Engineer: How does a binder grip a patch of small and nonpolar side chains while accommodating the charged groups around it? That is the problem posed by this site on 50S ribosomal protein L7ae from Bacillota.

The target sequence is: MNHIYGTLGIAKAARKLVSGDLLIDAIAQKRVNLVIVCEDASDRTKKNIQNKCAHYLIPCHVYGTVAQMSAALSAHRVAVGIADQGFSKSILNSLKEVKV

The starting design, an 81-residue minibinder, is: DSERELEEEILSFAASLMGELLNIKSPSGRARRIREFRRRRGVSSRLFRRVADIVLRLAEENIDDEALVRGFEAAFREVLQ

Structure prediction before any mutation:
């Protein structure tokens, strides 16, 4: 029942996700509206992605596990960028509601 | 191949519309947004039916909330009649 992973699945099916080798360049080119990094990604990976997102003013959230993200995307991924404002807004709203 | 290029463009339109609809809570709001989207993009009725089919398939395959899926269906039915 996780709205965030459901919306990621939709975004993947609609070819609106960027991940893997292309993610850093997509952040730098501002081709993504939101980035999600797994909590159990390495500290080096999290810091690198978070720093890039901060520099280019892309929202970045640490959320969930590699296992959860990989299951949702049917591929091993530690981070993903969402290249659609509507999908990104829906995910952001859900992330804000999880926070107390 | 122009047919392949058209299919990719239709998928991109469907993704954009679905992204907008996911952020709208009311049935009348969804129908209004669908009408606005159709006018802005200038898409023929025939092509827009293909866009609607893709959005509804994405919803049925990826959304667990049955009431939301039926809400999408009702909004498209209202617009396309």
């Amino acid at each position: 029942m996780n709205h965030i992973y459901g919306t990621l699945g939709i975004a993947k099916a609609a070819r609106k996700l960027v991940s893997g080798d292309l993610l850093i360049d997509a952040i730098a080119q501002k081709r993504v509206n939101l980035v999600i990094v797994c909590e159990d990604a390495s500290d080096r990976t999290k810091k690198n992605i978070q720093n890039k997102c901060a520099h280019y003013l892309i929202p970045c959230h640490v959320y969930g596990t590699v296992a959860q993200m990989s299951a949702a995307l049917s591929a091993h991924r530690v981070a993903v960028g969402i290249a659609d404002q509507g999908f990104s807004k829906s995910i952001l709203n859900s992330l804000k509601e999880v926070k107390v | 191949d122009s047919e392949r290029e058209l299919e990719e463009e239709i998928l991109s339109f469907a993704a954009s519309l679905m992204g907008e609809l996911l952020n709208i809570k009311s049935p009348s709001g969804r129908a209004r947004r669908i009408r606005e989207f159709r006018r802005r993009r200038g898409v023929s009725s025939r092509l827009f039916r293909r866009v609607a089919d893709i959005v509804l398939r994405l919803a049925e395959e990826n959304i667990d909330d049955e009431a939301l899926v039926r809400g999408f269906e009702a909004a498209f039915r209202e617009v396309l009649q």

Analyst: Every structure and outcome here reflects a prediction of the interface, not a laboratory measurement. On binder helix 1, Leu11 lies against target Ala14 and Arg15, Ala15 against target Lys16, Met18 against target Ile10, and Leu22 against target Phe87. Binder Asn23 hydrogen-bonds to the backbone of target Gly86 and Ser90. On binder helix 3, Leu58 meets target Ala13, while Asn62 and the loop residue Ile63 meet target Ile10. Each round is compared with the reference, the best design so far.

Engineer: Does I63L make this a better binder?

Analyst: Yes, a far better one in the prediction, and it becomes the reference. Leucine keeps the loop's contact with target Ile10, and neighbouring binder Asn62 gains one with target Gly9. Moving the side chain's branch away from the backbone may let this segment settle more closely against the target helix.

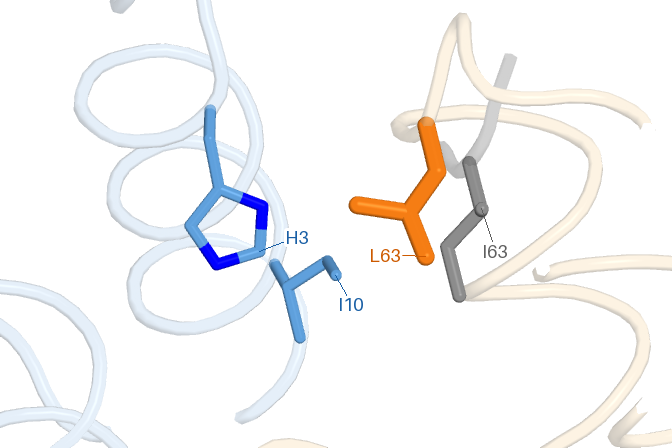
I63L beside target His3 and Ile10, with the old side chain gray, the new one orange and target residues blue. Only one of the repeated predictions is pictured each time, with dashes for its possible hydrogen bonds; the discussion ignores those that don't recur across predictions.

Engineer: Say whether S28A raises binding.

Analyst: It doesn't; predicted binding is about flat, so Ser28 stays. Neither serine nor alanine makes a lasting target contact from this position on binder helix 2, which probably explains why losing the hydroxyl matters little.

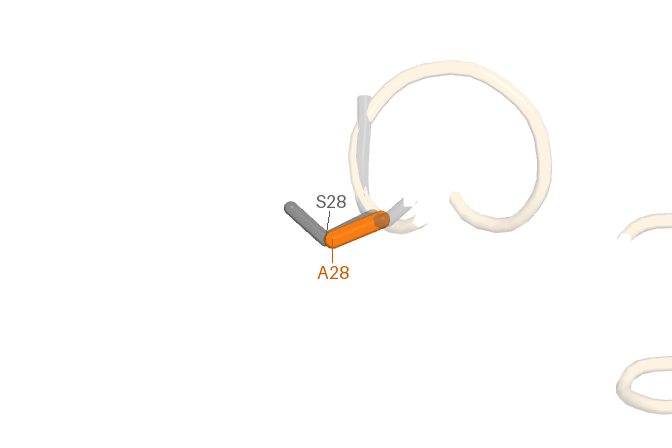
S28A, with no target residue close enough to be drawn.

Engineer: Does N62M undermine what the reference already does well?

Analyst: Yes, severely, according to the prediction. Binder Asn62 fits against target Gly6, Gly9 and Ile10, whereas the methionine design has no reliable bound arrangement. Glycines leave the target backbone exposed, and a longer, nonpolar side chain may suit that close approach poorly.

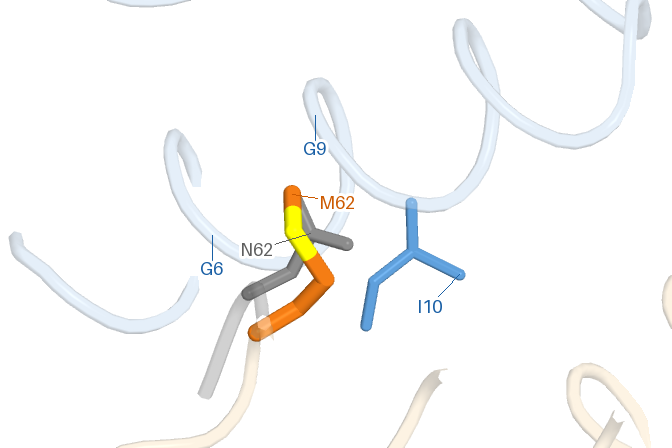
N62M with target Gly6, Gly9 and Ile10.

Engineer: Does N23Q improve binding to the target?

Analyst: No, it makes predicted binding much worse. Glutamine still touches target Lys89 and Ser90, but loses the hydrogen bonds to the backbone of target Gly86 and Ser90. Its extra methylene probably carries the amide out of position. Binder Asp64 also loses its bond to the backbone of target Met1.

New contacts do not compensate: a salt bridge from binder Lys25 to target Glu97, a hydrogen bond from binder Asp65 to target His3, and packing of binder Leu63 against target Gly6.

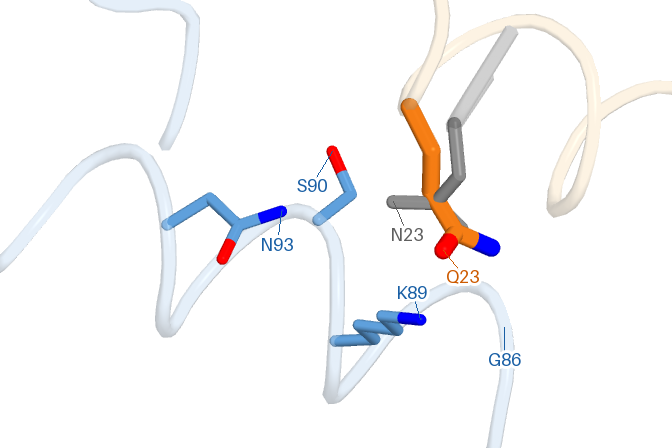
N23Q with target Gly86, Lys89, Ser90 and Asn93.

Engineer: How would you characterise the impact of G19K on the bound state?

Analyst: The modelled bound state is strongly destabilised. Gly19, on binder helix 1, only grazes target Asp84, Gly86 and Phe87, and with lysine the binder cannot be placed with confidence. Pairing with the aspartate looks plausible on charge alone, but there may be no room for a long side chain.

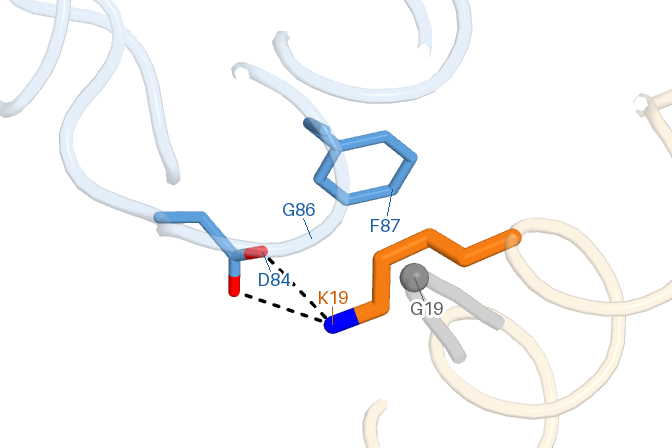
G19K with target Asp84, Gly86 and Phe87.

Engineer: Would N62S help or hurt the interaction?

Analyst: It is predicted to hurt badly. Asparagine's fit against target Gly6, Gly9 and Ile10 gives way to an uncertain complex. Since small, polar serine fails along with methionine, excess bulk cannot be the whole explanation. The position seems to need asparagine's particular combination of length, shape and polarity.

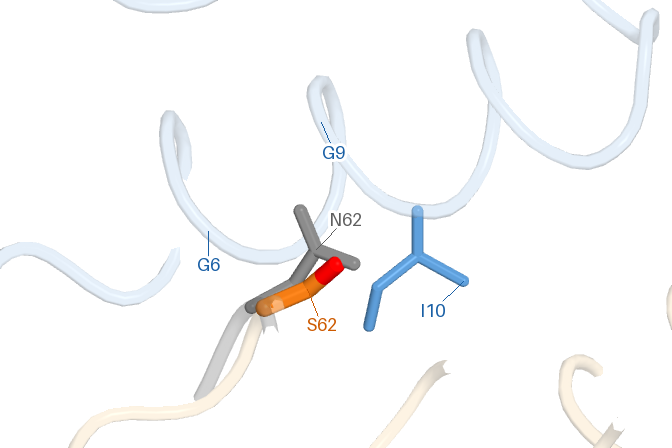
N62S with target Gly6, Gly9 and Ile10.

Engineer: Does L22A make this a better binder?

Analyst: No, the prediction is a far worse one. Binder Leu22 rests against target Phe87, and the alanine design has no dependable docking geometry. A lone methyl group is probably too short to cover the aromatic ring and shield it from water.

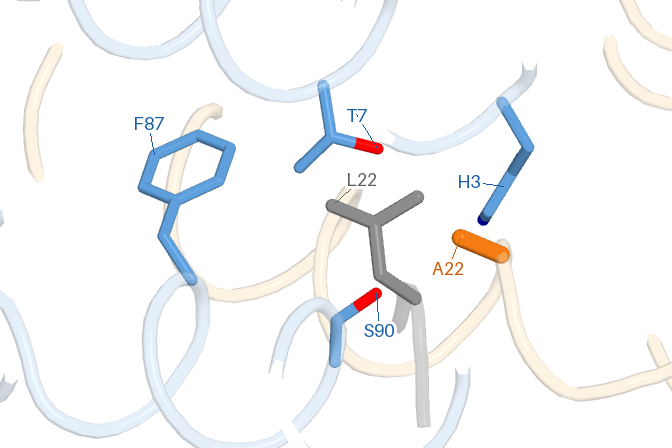
L22A with target His3, Thr7, Phe87 and Ser90.

Engineer: Say whether E8D raises binding.

Analyst: It doesn't; computed binding is essentially level, and Glu8 stays. Both acids form a salt bridge from binder helix 1 to target Arg15. Arginine's long, flexible side chain can presumably accommodate the shorter partner.

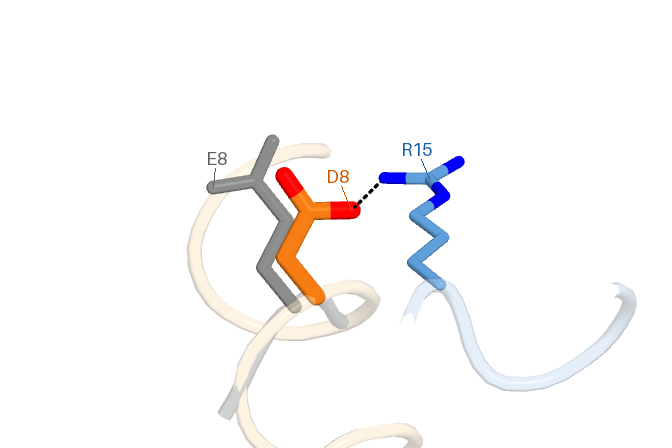
E8D with target Arg15.

Engineer: Does L22M undermine the reference's strengths?

Analyst: Yes, predicted binding is worse, though the drop is smaller than with alanine. Methionine still reaches target Phe87, but binder Ala15 loses its contact with that ring. Both substitutions at position 22 suggest that leucine's branched bulk matters, and a flexible, unbranched chain replaces it only in part.

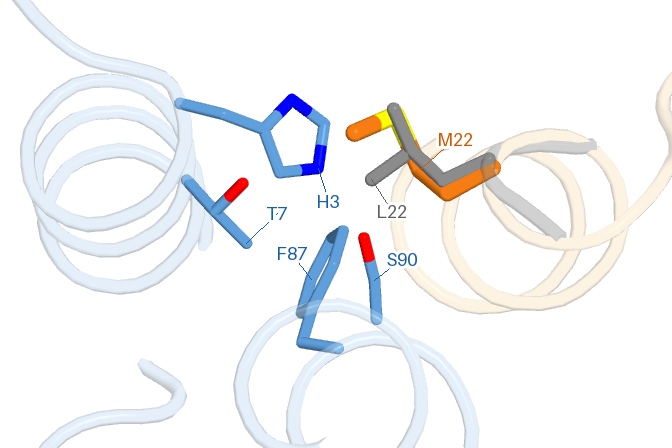
L22M with target His3, Thr7, Phe87 and Ser90.

Engineer: Does M18Y improve binding?

Analyst: No, it is expected to make binding much worse. In the reference, binder Met18 spans target Ile10 and Phe87; with tyrosine, no convincing bound structure emerges. A rigid ring tipped with a hydroxyl may be too large or too polar for that space.

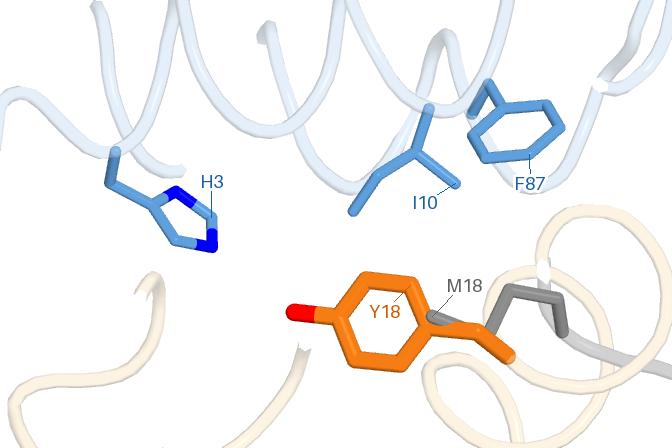
M18Y with target His3, Ile10 and Phe87.

Engineer: What is the impact of D64Q on the bound state?

Analyst: The modelled bound state is about as stable as before, so Asp64 stays. This binder loop residue touches target Met1 and hydrogen-bonds to its backbone, while glutamine merely brushes it. A bond to a chain end, which is often mobile and exposed to water, may be worth little.

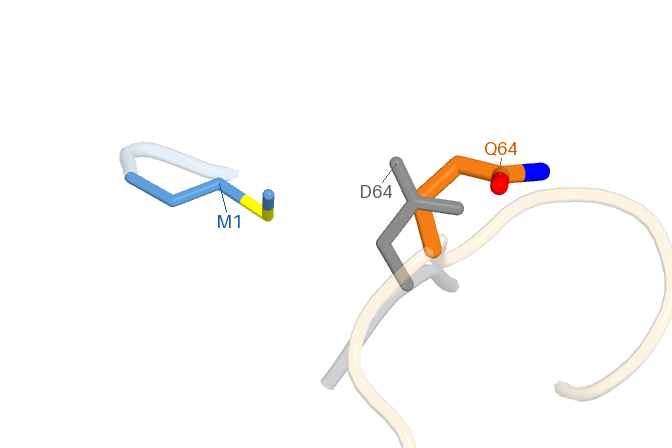
D64Q with target Met1.

Engineer: Would A15M help or hurt?

Analyst: Hurt, and by a large predicted margin. Binder Ala15 sits against target Lys16 and Phe87, whereas methionine meets target Ala14 instead. Binder Glu8 loses its salt bridge to target Arg15, and binder Leu11 loses target Ala14 and Arg15. The larger side chain probably wedges this stretch of helix 1 away from the surface.

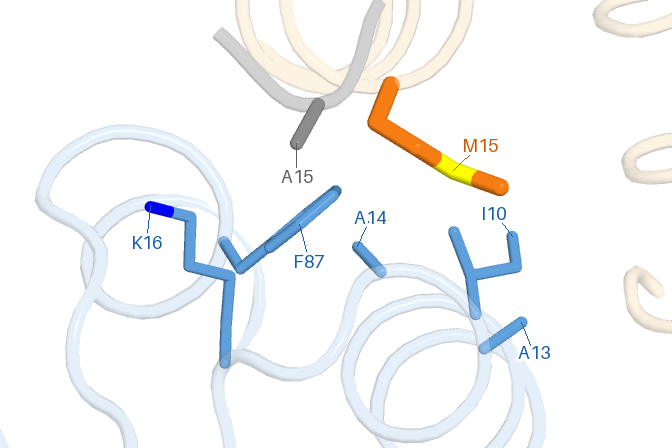
A15M with target Ile10, Ala13, Ala14, Lys16 and Phe87.

Engineer: Does L11A make the design a better binder?

Analyst: No, a much worse one, as modelled. Binder Leu11 covers target Ala14 and Arg15, but alanine holds no persistent contact, and binder Ala15 also loses target Lys16 and Phe87. Arginine's carbon stem offers nonpolar surface, and leucine's reach to it may help seat the next turn of the binder helix.

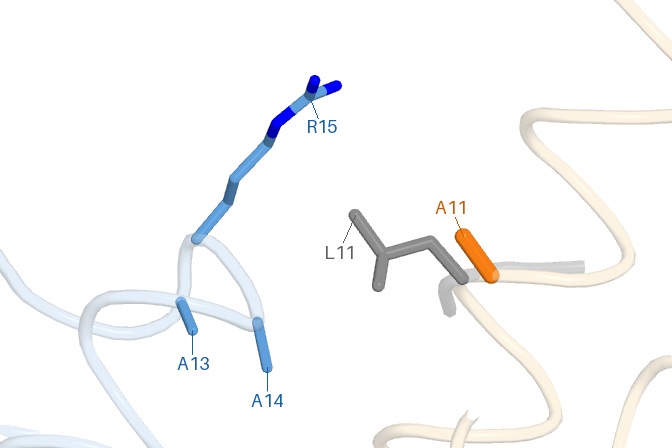
L11A with target Ala13, Ala14 and Arg15.

Engineer: Say whether S16E raises binding.

Analyst: It does in the prediction, and the reference now carries I63L/S16E. Neither serine nor glutamate has a sustained target contact from this spot on binder helix 1, so the contacts do not explain the gain. Glutamate favours helices more than serine does, but that is only a possible reason.

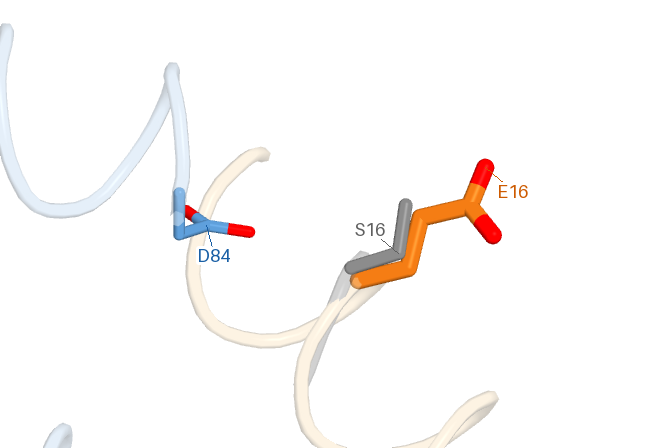
S16E with target Asp84.

Engineer: Does S12I undermine what this reference does well?

Analyst: Yes, predicted binding falls sharply. Neither residue steadily engages the target from this helix 1 position, yet other contacts shift. Binder Ala15 trades target Lys16 for target Ala14, binder Leu11 loses target Arg15, and binder Asn62 loses target Gly9. Bulky, beta-branched isoleucine may indirectly alter how the helix sits.

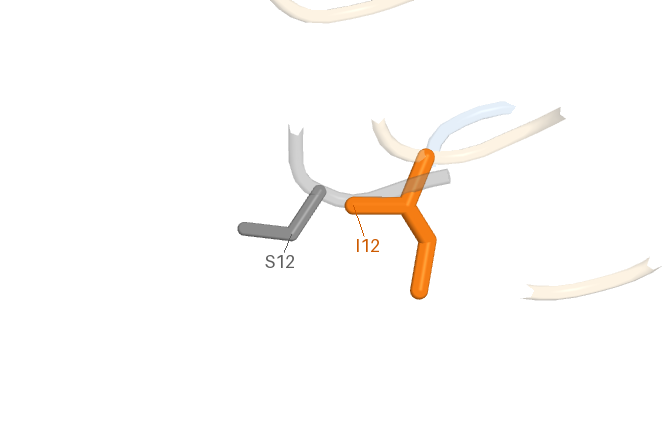
S12I, with no target residue near enough to be drawn.

Engineer: Does M18L improve binding to the target?

Analyst: Yes, predicted binding improves, and the substitution joins the reference. Leucine touches target Ile10 and Phe87 just as methionine does, while binder Leu58 loses a contact with target Ile10, so contacts alone do not account for the gain. Leucine may fill the space with less flexibility than methionine and without tyrosine's bulk or hydroxyl.

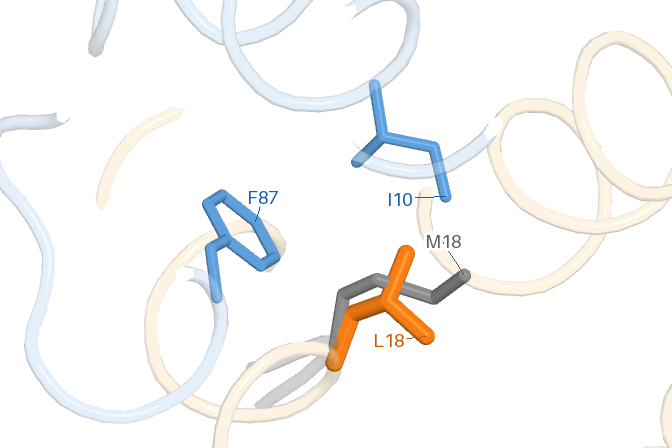
M18L with target Ile10 and Phe87.

Engineer: Which design comes out best overall?

Analyst: The one carrying S16E/M18L/I63L. It is predicted to bind far better than the starting design, and its interface is modelled with confidence.

Its sequence is: DSERELEEEILSFAAELLGELLNIKSPSGRARRIREFRRRRGVSSRLFRRVADIVLRLAEENLDDEALVRGFEAAFREVLQ

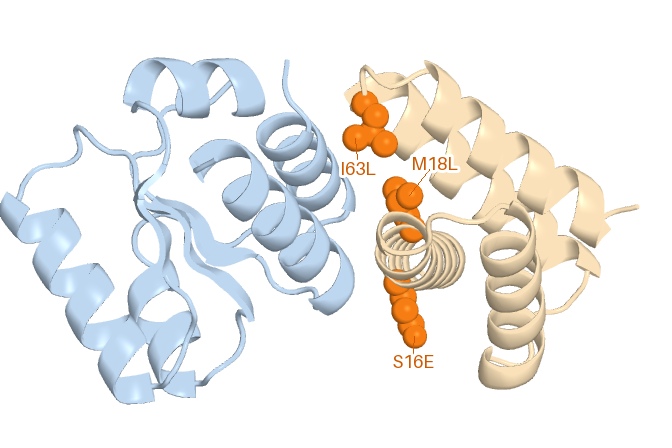
The whole final complex, with the target pale blue, the binder pale orange and the S16E/M18L/I63L side chains as orange spheres.

Engineer: What does this target want from a binder?

Analyst: The predictions favour nonpolar side chains of closely matched shape around target Ile10 and Phe87. Binder Leu18 spans both, Leu22 covers the ring, and Leu63 meets target Gly6 and Ile10. Binder Leu11 secures the edge at target Ala14 and Arg15. Binder Leu58 adds a contact with target Ala13, though no round tests it.

Among polar residues, they favour asparagine at binder position 23, bonding to the backbone of target Gly86 and Ser90, and at binder position 62, against target Gly9 and Ile10. Either acid at binder position 8 pairs with target Arg15. Glutamate is preferred to serine at binder position 16, while binder positions 28 and 64 tolerate the substitutions tried.

On the binder, the predictions argue for keeping Ser12, Ala15 and Gly19 small. They argue against trimming Leu11 or Leu22 to alanine, putting methionine at 22 or tyrosine at 18, and replacing Asn23 or Asn62, even when the replacement brings new contacts elsewhere.